# Reshaping a minibinder for a fungal S33 domain protein

The starting design is an 89-residue minibinder that lays a strand and a helix against a serine aminopeptidase S33 domain-containing protein from Eurotiales.

Target sequence, possibly one domain of the protein: MLAFSGIENTPVDNTDTERTTVTNNMGGFTEEEGSLVLPDGTSLYTKSWKPGGTPRAVLAFYHGFSDHCNSFFEFFPNLASSGFEVRSLDQRGWGRSVINNRKLRGNFGSSTTVMADLHFFLQSLIPFTKEGSIPLFLMGHSMGGMNVLYYVLNPESPYHHQQESTPTTKVKVSGILSVAPLVAVHPSTQPLKIVEYAGRIAKRIVPKMTMVQKIEPKWVSKNPAVVEDINNDKGVLYHNTGTLEGLAGMLDRGAWLNDCYRKAIRKDYVYRGDVPPLWVGHGTEDRITWFDATKKLVEGLEWHEDTTFKEYEGAYHKLMNEPDGVGEAMTKDVTEWIEARLAKDDA

Starting design: MRVDVDDFLDAIGVDEDDLLNAEDSLDKALILYDALDDAFGGKVQFALYYEDDIYTHVVGDYVYVITIDDDELTVDEYDADKFDFSDVF

Folding the sequences together gives this model.
Amino acid sequence: MLAFSGIENTPVDNTDTERTTVTNNMGGFTEEEGSLVLPDGTSLYTKSWKPGGTPRAVLAFYHGFSDHCNSFFEFFPNLASSGFEVRSLDQRGWGRSVINNRKLRGNFGSSTTVMADLHFFLQSLIPFTKEGSIPLFLMGHSMGGMNVLYYVLNPESPYHHQQESTPTTKVKVSGILSVAPLVAVHPSTQPLKIVEYAGRIAKRIVPKMTMVQKIEPKWVSKNPAVVEDINNDKGVLYHNTGTLEGLAGMLDRGAWLNDCYRKAIRKDYVYRGDVPPLWVGHGTEDRITWFDATKKLVEGLEWHEDTTFKEYEGAYHKLMNEPDGVGEAMTKDVTEWIEARLAKDDA
Amino acid sequence: MRVDVDDFLDAIGVDEDDLLNAEDSLDKALILYDALDDAFGGKVQFALYYEDDIYTHVVGDYVYVITIDDDELTVDEYDADKFDFSDVF
Repeated sequence: MLAFSGIENTPVDNTDTERTTVTNNMGGFTEEEGSLVLPDGTSLYTKSWKPGGTPRAVLAFYHGFSDHCNSFFEFFPNLASSGFEVRSLDQRGWGRSVINNRKLRGNFGSSTTVMADLHFFLQSLIPFTKEGSIPLFLMGHSMGGMNVLYYVLNPESPYHHQQESTPTTKVKVSGILSVAPLVAVHPSTQPLKIVEYAGRIAKRIVPKMTMVQKIEPKWVSKNPAVVEDINNDKGVLYHNTGTLEGLAGMLDRGAWLNDCYRKAIRKDYVYRGDVPPLWVGHGTEDRITWFDATKKLVEGLEWHEDTTFKEYEGAYHKLMNEPDGVGEAMTKDVTEWIEARLAKDDA
Repeated sequence: MRVDVDDFLDAIGVDEDDLLNAEDSLDKALILYDALDDAFGGKVQFALYYEDDIYTHVVGDYVYVITIDDDELTVDEYDADKFDFSDVF
């Protein structure tokens, strides 16, 4: 239920609403923009999609490489209309978080920074969980899909090192949803060996050197609206760039996950304590992130009792926005999966 | 090998003023990337740049190093399989 005391349905112009939440009542949800200041002073753009009434769960969402949280069309509105409070941001180096400091485009940090930023974002969401009465789910797409898996599976993750946390800073995630995760880059888009060699040397000397590498919009989705959106904000919201430090960390986290199917027999390779339920979905014709690698990862996690893997035959990379009923089917699968875990709240 | 700048820019369809007047190094890298990619049929693999206005593009079997110094462009072409990337850094 929306808080009517803070809602303005007839905003005048920008000059009169410097602190006012913008509300959209067309779909039974409201939207709110904001900011999150990281411990190092970096300010990130945030956005939420709130259901009417008390949320059934908070769903944190992490976007991918060369992406932003406003690119998912009807997906978040549909989740909010199902009673989930969706909370997302534009990560360090991306989207509206760098729109006023263009030199920072693609400077998203090392693996340590990325995991710390994710952990801090989740800590900022603890108040919305109402002291645990509203469970928190974490979802990511592409690079974000890889990051959320890494966050709960890697023993060195801050998620597993919260011994000094207080009740108001301790993160507890009730489930992970990973969409088209970057476990491995599709073979047709893998970089040449000379690129990897040069990048590893340069990372040690010039970690902030920047690489541009195009993600072909037509392979992101069969949905022409997705392709048009990318092309309309080329270089701004979809800048296809990363520092060598950031890119190396991204590939290293993916490679770590990619090795799980061989190394998960070793009990110390993957964290096996309190790992939340996992949902993983991937399109079989994804030319950006490799379906086969994701399938092998999930097979390597058979020791985990609550792992769900959904294959979307013929689908491309941006699964939630795929046409011909695929995006709708994926949204339904996600909604039902979360609902099933809400029904287990007393177990 | 040094390449004639006017011939290079004409071949890839880049207006020199558009390039020089771009807001920052990333925008310049993107202009060159897009133009090279079009000219070579989608074969640009990646570009590298830093704050020094040196733009390295790996394109098919070639590497193009484009340098902007005091609004003056130079273009050097190398064979990709013989290019020593440690010299870029």

The binder's first strand pairs with the target backbone at T210 and V212, while its third helix and a nearby loop offer acidic side chains to target R102, R105, K214 and K234. All structures and outcomes here are computed predictions, not laboratory measurements.

Each variant makes replacements in the best binder so far, called the baseline, and is compared with it.

## 1. A47D and L48Y

In the binder's strand, A47 makes a backbone hydrogen bond with target V212, and L48 rests against target M209 and M211. What happens with aspartate and tyrosine in their places?

Result: The calculation strongly disfavors this variant and cannot place it reliably. A charge beside the paired strands or a bulky ring between the methionines could be responsible.

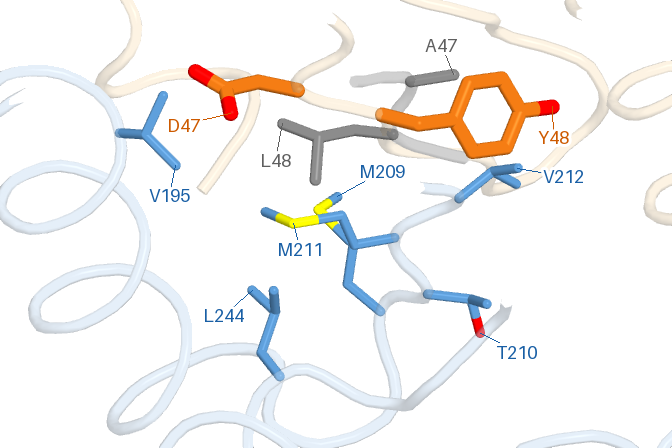
L48Y and A47D overlaid on the earlier pose, with old side chains gray, new ones orange and target residues, including M209, M211 and V212, blue. Dashes in these pictures mark polar contacts in a single prediction; the description keeps to bonds found in a majority of the models.

## 2. E23F and Y49L

Binder loop residue E23 forms a salt bridge with target R102. Strand residue Y49 pairs with the backbone of target T210 and lies against T210 and V212. How do phenylalanine and leucine compare?

Result: The variant is a poorer predicted binder, and its position is uncertain. Leucine can still make backbone hydrogen bonds, so the cost may lie in the missing tyrosine ring or the lost charge at 23.

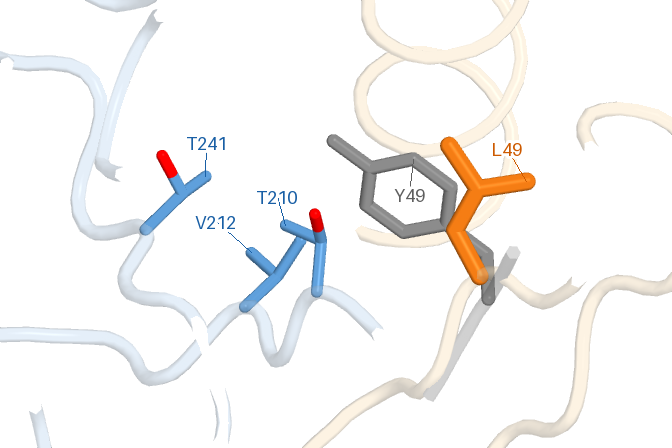
Y49L beside target T210, V212 and T241.

## 3. L26Y and Q45A

L26, in the binder's third helix, contacts target R105 and T241, while strand residue Q45 only grazes target L192 and Q213. What follows from enlarging the first and trimming the second?

Result: This pair comes out far behind in the prediction, with no dependable binding arrangement. Tyrosine may crowd the helix against the target, though Q45A could also contribute.

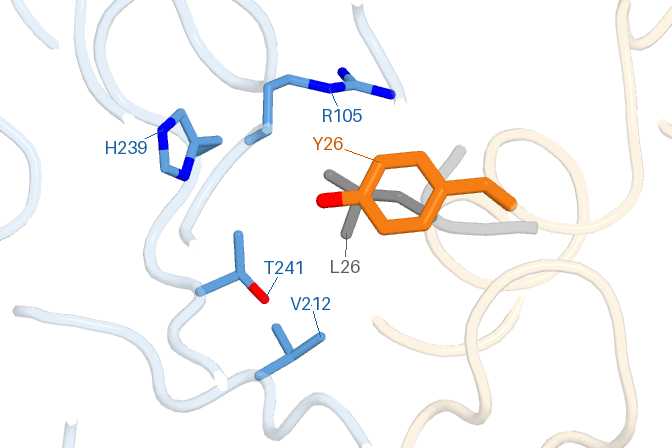
L26Y superimposed on the earlier pose, near target R105, H239 and T241.

## 4. F46H and A47V

The binder's strand sets F46 against target V195 and M211, next to A47's backbone bond with target V212. What do histidine and valine do here?

Result: Predicted binding is much poorer, and no trustworthy pose emerges. Histidine may be too polar for this hydrophobic patch, and branched valine may hinder the strand's approach.

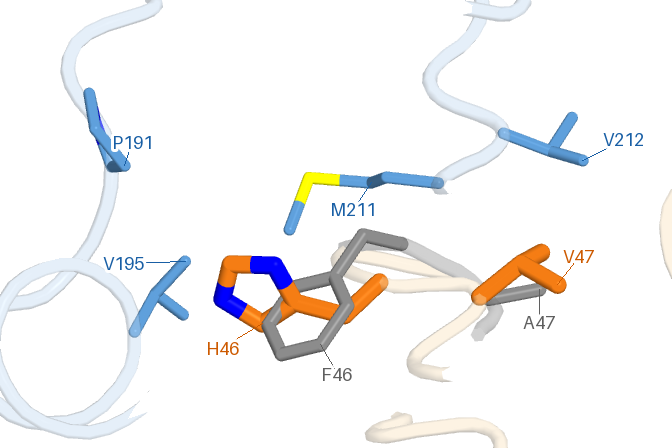
F46H and A47V laid onto the earlier pose, with target V195, M211 and V212.

## 5. L48Y and F85M

Binder strand residue L48 meets target M209 and M211, whereas loop residue F85 just brushes target A198. How does tyrosine at 48 fare alongside methionine at 85?

Result: The variant is heavily disfavored by the calculation, which leaves its placement unresolved. Both variants containing L48Y fall far behind, suggesting that tyrosine fits poorly here, although neither tests it alone.

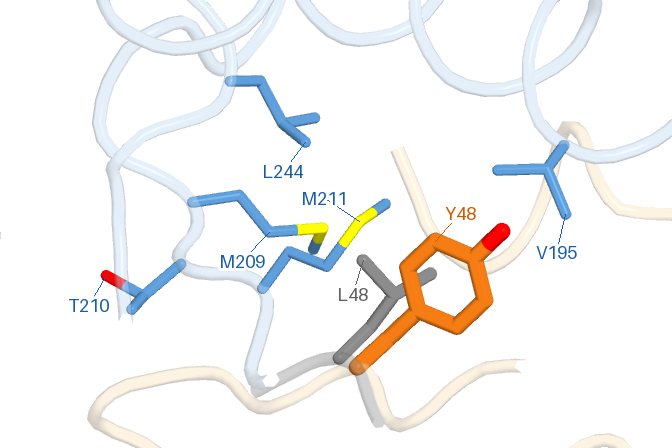
L48Y overlaid on the earlier pose, among target M209, M211 and L244.

## 6. L26I and I31L

In the binder's third helix, L26 touches target R105 and T241, while I31 has no consistent target partner. Does exchanging these isomers matter?

Result: The variant is a better predicted binder, and both replacements enter the baseline. I26 contacts target K103 and R105, while binder F89 loses its contact with target A198. Altered branching may help the helix settle, but either replacement could be responsible.

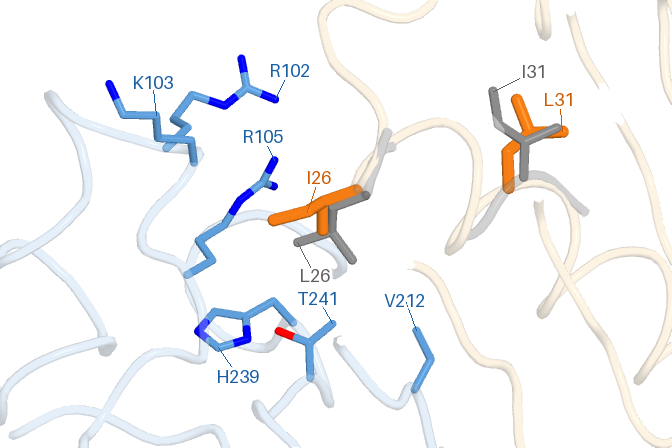
L26I and I31L, shown with target K103, R105 and T241.

## 7. E23G and D34E

Binder loop residue E23 now only skims target R102, and helix residue D34 forms a salt bridge with target K234. What if the first loses its side chain and the second lengthens?

Result: The prediction puts this variant far behind. G23 makes no lasting target contact, while E34 keeps the salt bridge. These contacts do not explain so large a drop.

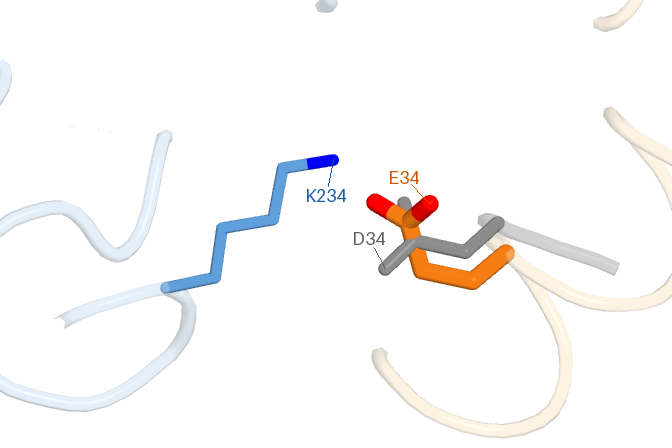
D34E next to target K234.

## 8. L30M and Y50L

Binder helix residue L30 sits against target V212 and G235, and loop residue Y50 spans target V206, K208 and M209. How do methionine and leucine perform there?

Result: The calculation disfavors the pair. M30 retains only target G235, and L50 only target M209. Both remain hydrophobic, but their shapes probably cover this surface less well.

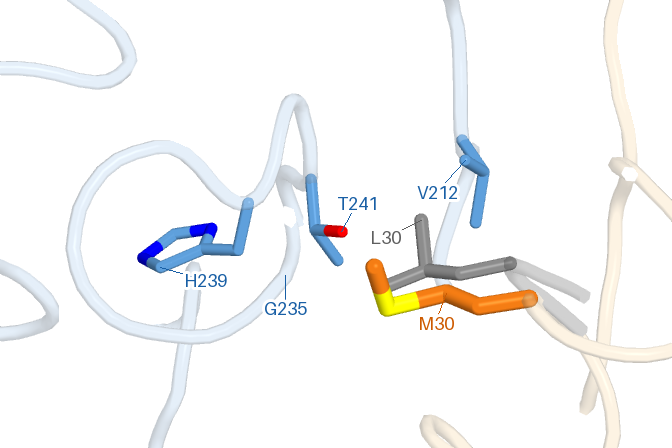
L30M near target V212 and G235.

## 9. A47H and F89K

Binder strand residue A47 both hydrogen-bonds to target V212 and nestles against it. The binder's last residue, F89, touches target A202 and M209. What is the effect of histidine and lysine?

Result: This is a much poorer predicted binder, without a reliable docking position. Histidine may be too large beside the paired strands, and lysine would bring charge to a nonpolar patch.

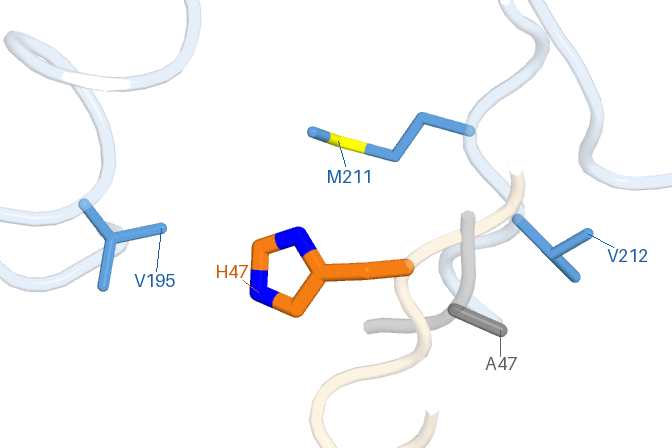
A47H superimposed on the earlier pose, beside target V195, M211 and V212.

## 10. I26G and D71G

Binder helix residue I26 leans on target K103 and R105, while loop residue D71 makes no persistent target contact. What happens when both become glycine?

Result: The variant comes out far ahead in the prediction and becomes the baseline. G26 only grazes target R105, G71 still lacks a steady partner, and binder F46 gains contact with target Q213. Less bulk at 26 might let the binder seat better, or G71 might relax its loop. The contacts alone do not account for the size of the gain.

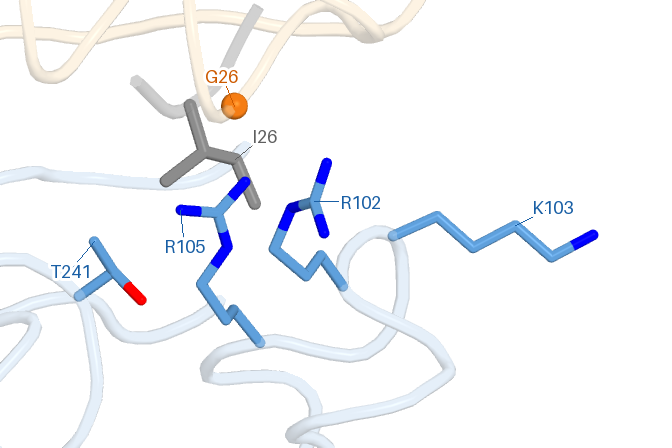
I26G with target R102, K103, R105 and T241.

## 11. Y49L and F89Y

Binder strand residue Y49 pairs with target T210 and covers T210 and V212, while terminal F89 meets target A202 and M209. What comes of leucine at 49 and an added hydroxyl at 89?

Result: The calculation strongly disfavors the combination and finds no convincing pose. Both Y49L variants lack one, hinting that the ring at 49 matters, though F89Y may add to the cost.

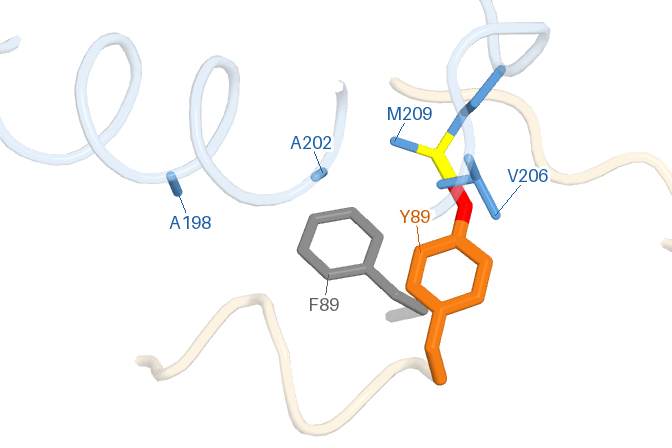
F89Y near target A202, V206 and M209.

## 12. L30K and F46W

Binder helix residue L30 now contacts target R105, V212 and G235. Strand residue F46 lies on target V195, M211 and Q213. How does the interface respond to lysine and tryptophan?

Result: Predicted binding is far poorer. K30 hydrogen-bonds to the backbone of target K234 in place of leucine's contacts, and W46 adds target P191. Binder E23 and D24 lose their salt bridges to target R102 and R105, and binder Y33 loses target Q213. The new charge or larger ring may disturb the fit elsewhere.

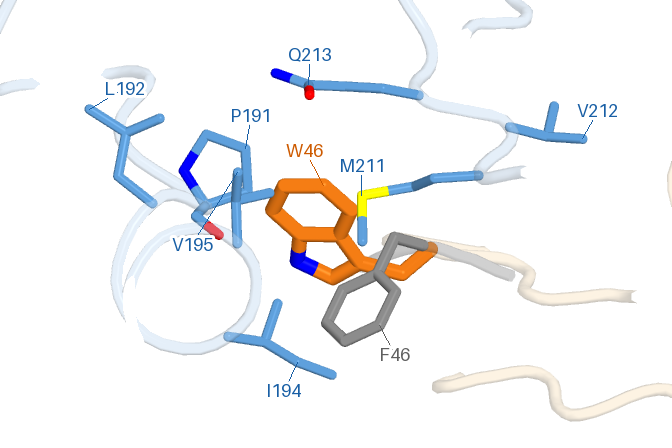
F46W among target P191, V195, M211 and Q213.

## 13. Y50H and F89Y

Binder loop residue Y50 touches target V206, K208 and M209, and terminal F89 touches target A202 and M209. Does the choice of aromatic ring make a difference?

Result: This variant comes out behind in the prediction. H50 loses target K208, and Y89 trades target A202 for I205. Binder F46 exchanges target Q213 for Y197, while binder F85 gains target I201. A smaller ring at 50 or a more polar one at 89 may suit this largely hydrophobic surface less well.

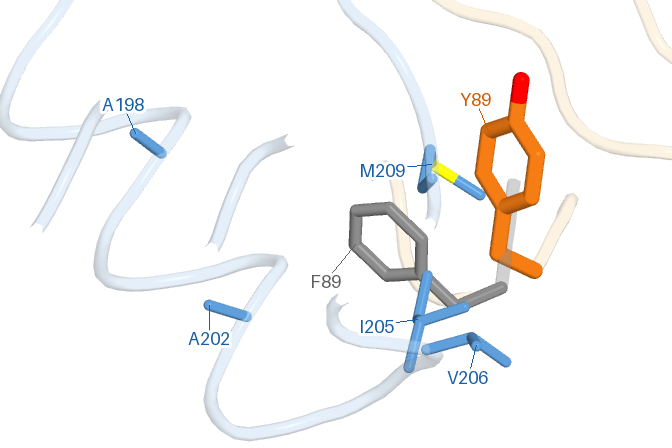
F89Y with target A202, I205 and M209.

## 14. D24F and L48A

Binder loop residue D24 forms a salt bridge with target R105 and a hydrogen bond to the backbone of target K103. Strand residue L48 contacts target M209 and M211. What do phenylalanine and alanine change?

Result: The variant is strongly disfavored by the calculation, and the binder shifts. F24 lies against target R102, while A48 still reaches both methionines. Binder F46, V58 and F85 pick up target Y197, but binder E23, L30 and Y33 lose their respective links to target R102, V212 and Q213. Removing an acidic anchor and shrinking a hydrophobic one plausibly lets the binder slide.

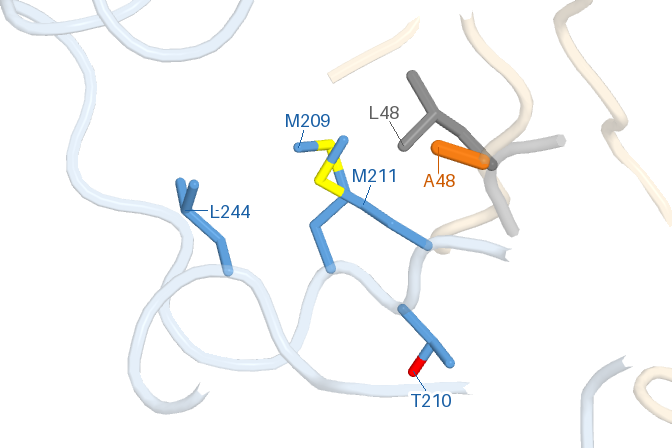
L48A beside target M209 and M211.

## 15. A47R and F85W

Binder strand residue A47 sits against target V212 and bonds to its backbone, while loop residue F85 has only slight contact with target A198. What happens when they grow into arginine and tryptophan?

Result: The variant is a far poorer predicted binder and cannot be positioned with confidence. Every larger residue tried at 47 accompanies a steep decline, suggesting limited room, although each comes with another replacement.

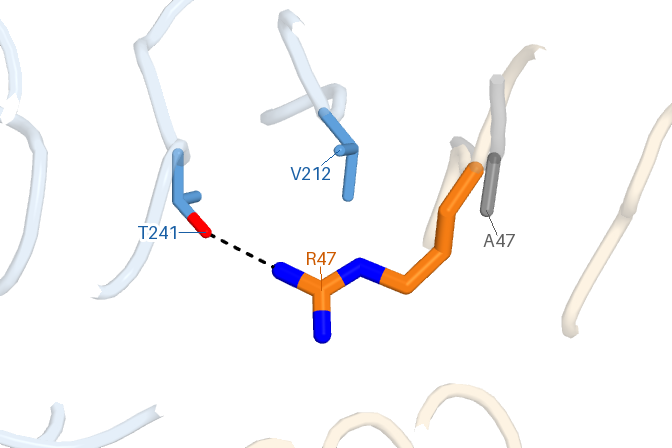
A47R near target V212 and T241.

## The final design

The best design is variant 10, which carries L26G, I31L and D71G relative to the start and comes out far ahead of it, with a confidently predicted interface.

Final sequence: MRVDVDDFLDAIGVDEDDLLNAEDSGDKALLLYDALDDAFGGKVQFALYYEDDIYTHVVGDYVYVITIDDGELTVDEYDADKFDFSDVF

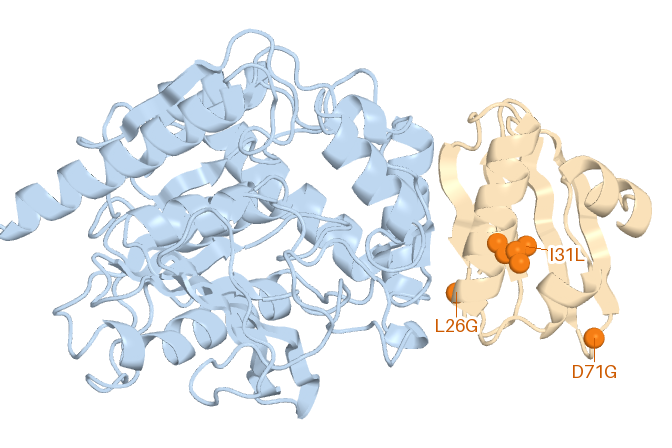
The final complex, with the target pale blue, the binder pale orange and the changes L26G, I31L and D71G as orange spheres.

## What does this target want from a binder?

The predictions favor a binder strand whose positions 47 and 49 pair with the backbone of target V212 and T210. Small alanine suits 47, flanked by phenylalanine at 46 and leucine at 48 over target V195, M209 and M211. Binder Y49, Y50 and F89 extend this cover with aromatic rings.

Alongside the strand, the favored design sets binder L30 and Y33 against target V212. Acidic binder residues E23, D24 and D27 meet the target's R102 and R105 patch, and binder D37 meets target K214. Glycine at 26 is favored in company with L31 and G71.

Because replacements come in pairs, individual preferences remain inferences. The predictions argue against enlarging binder position 47, placing tyrosine at 26 or 48, shrinking 48, replacing the rings at 46, 49, 50 or 89, adding charge at hydrophobic contacts, and removing the acids at 23 and 24.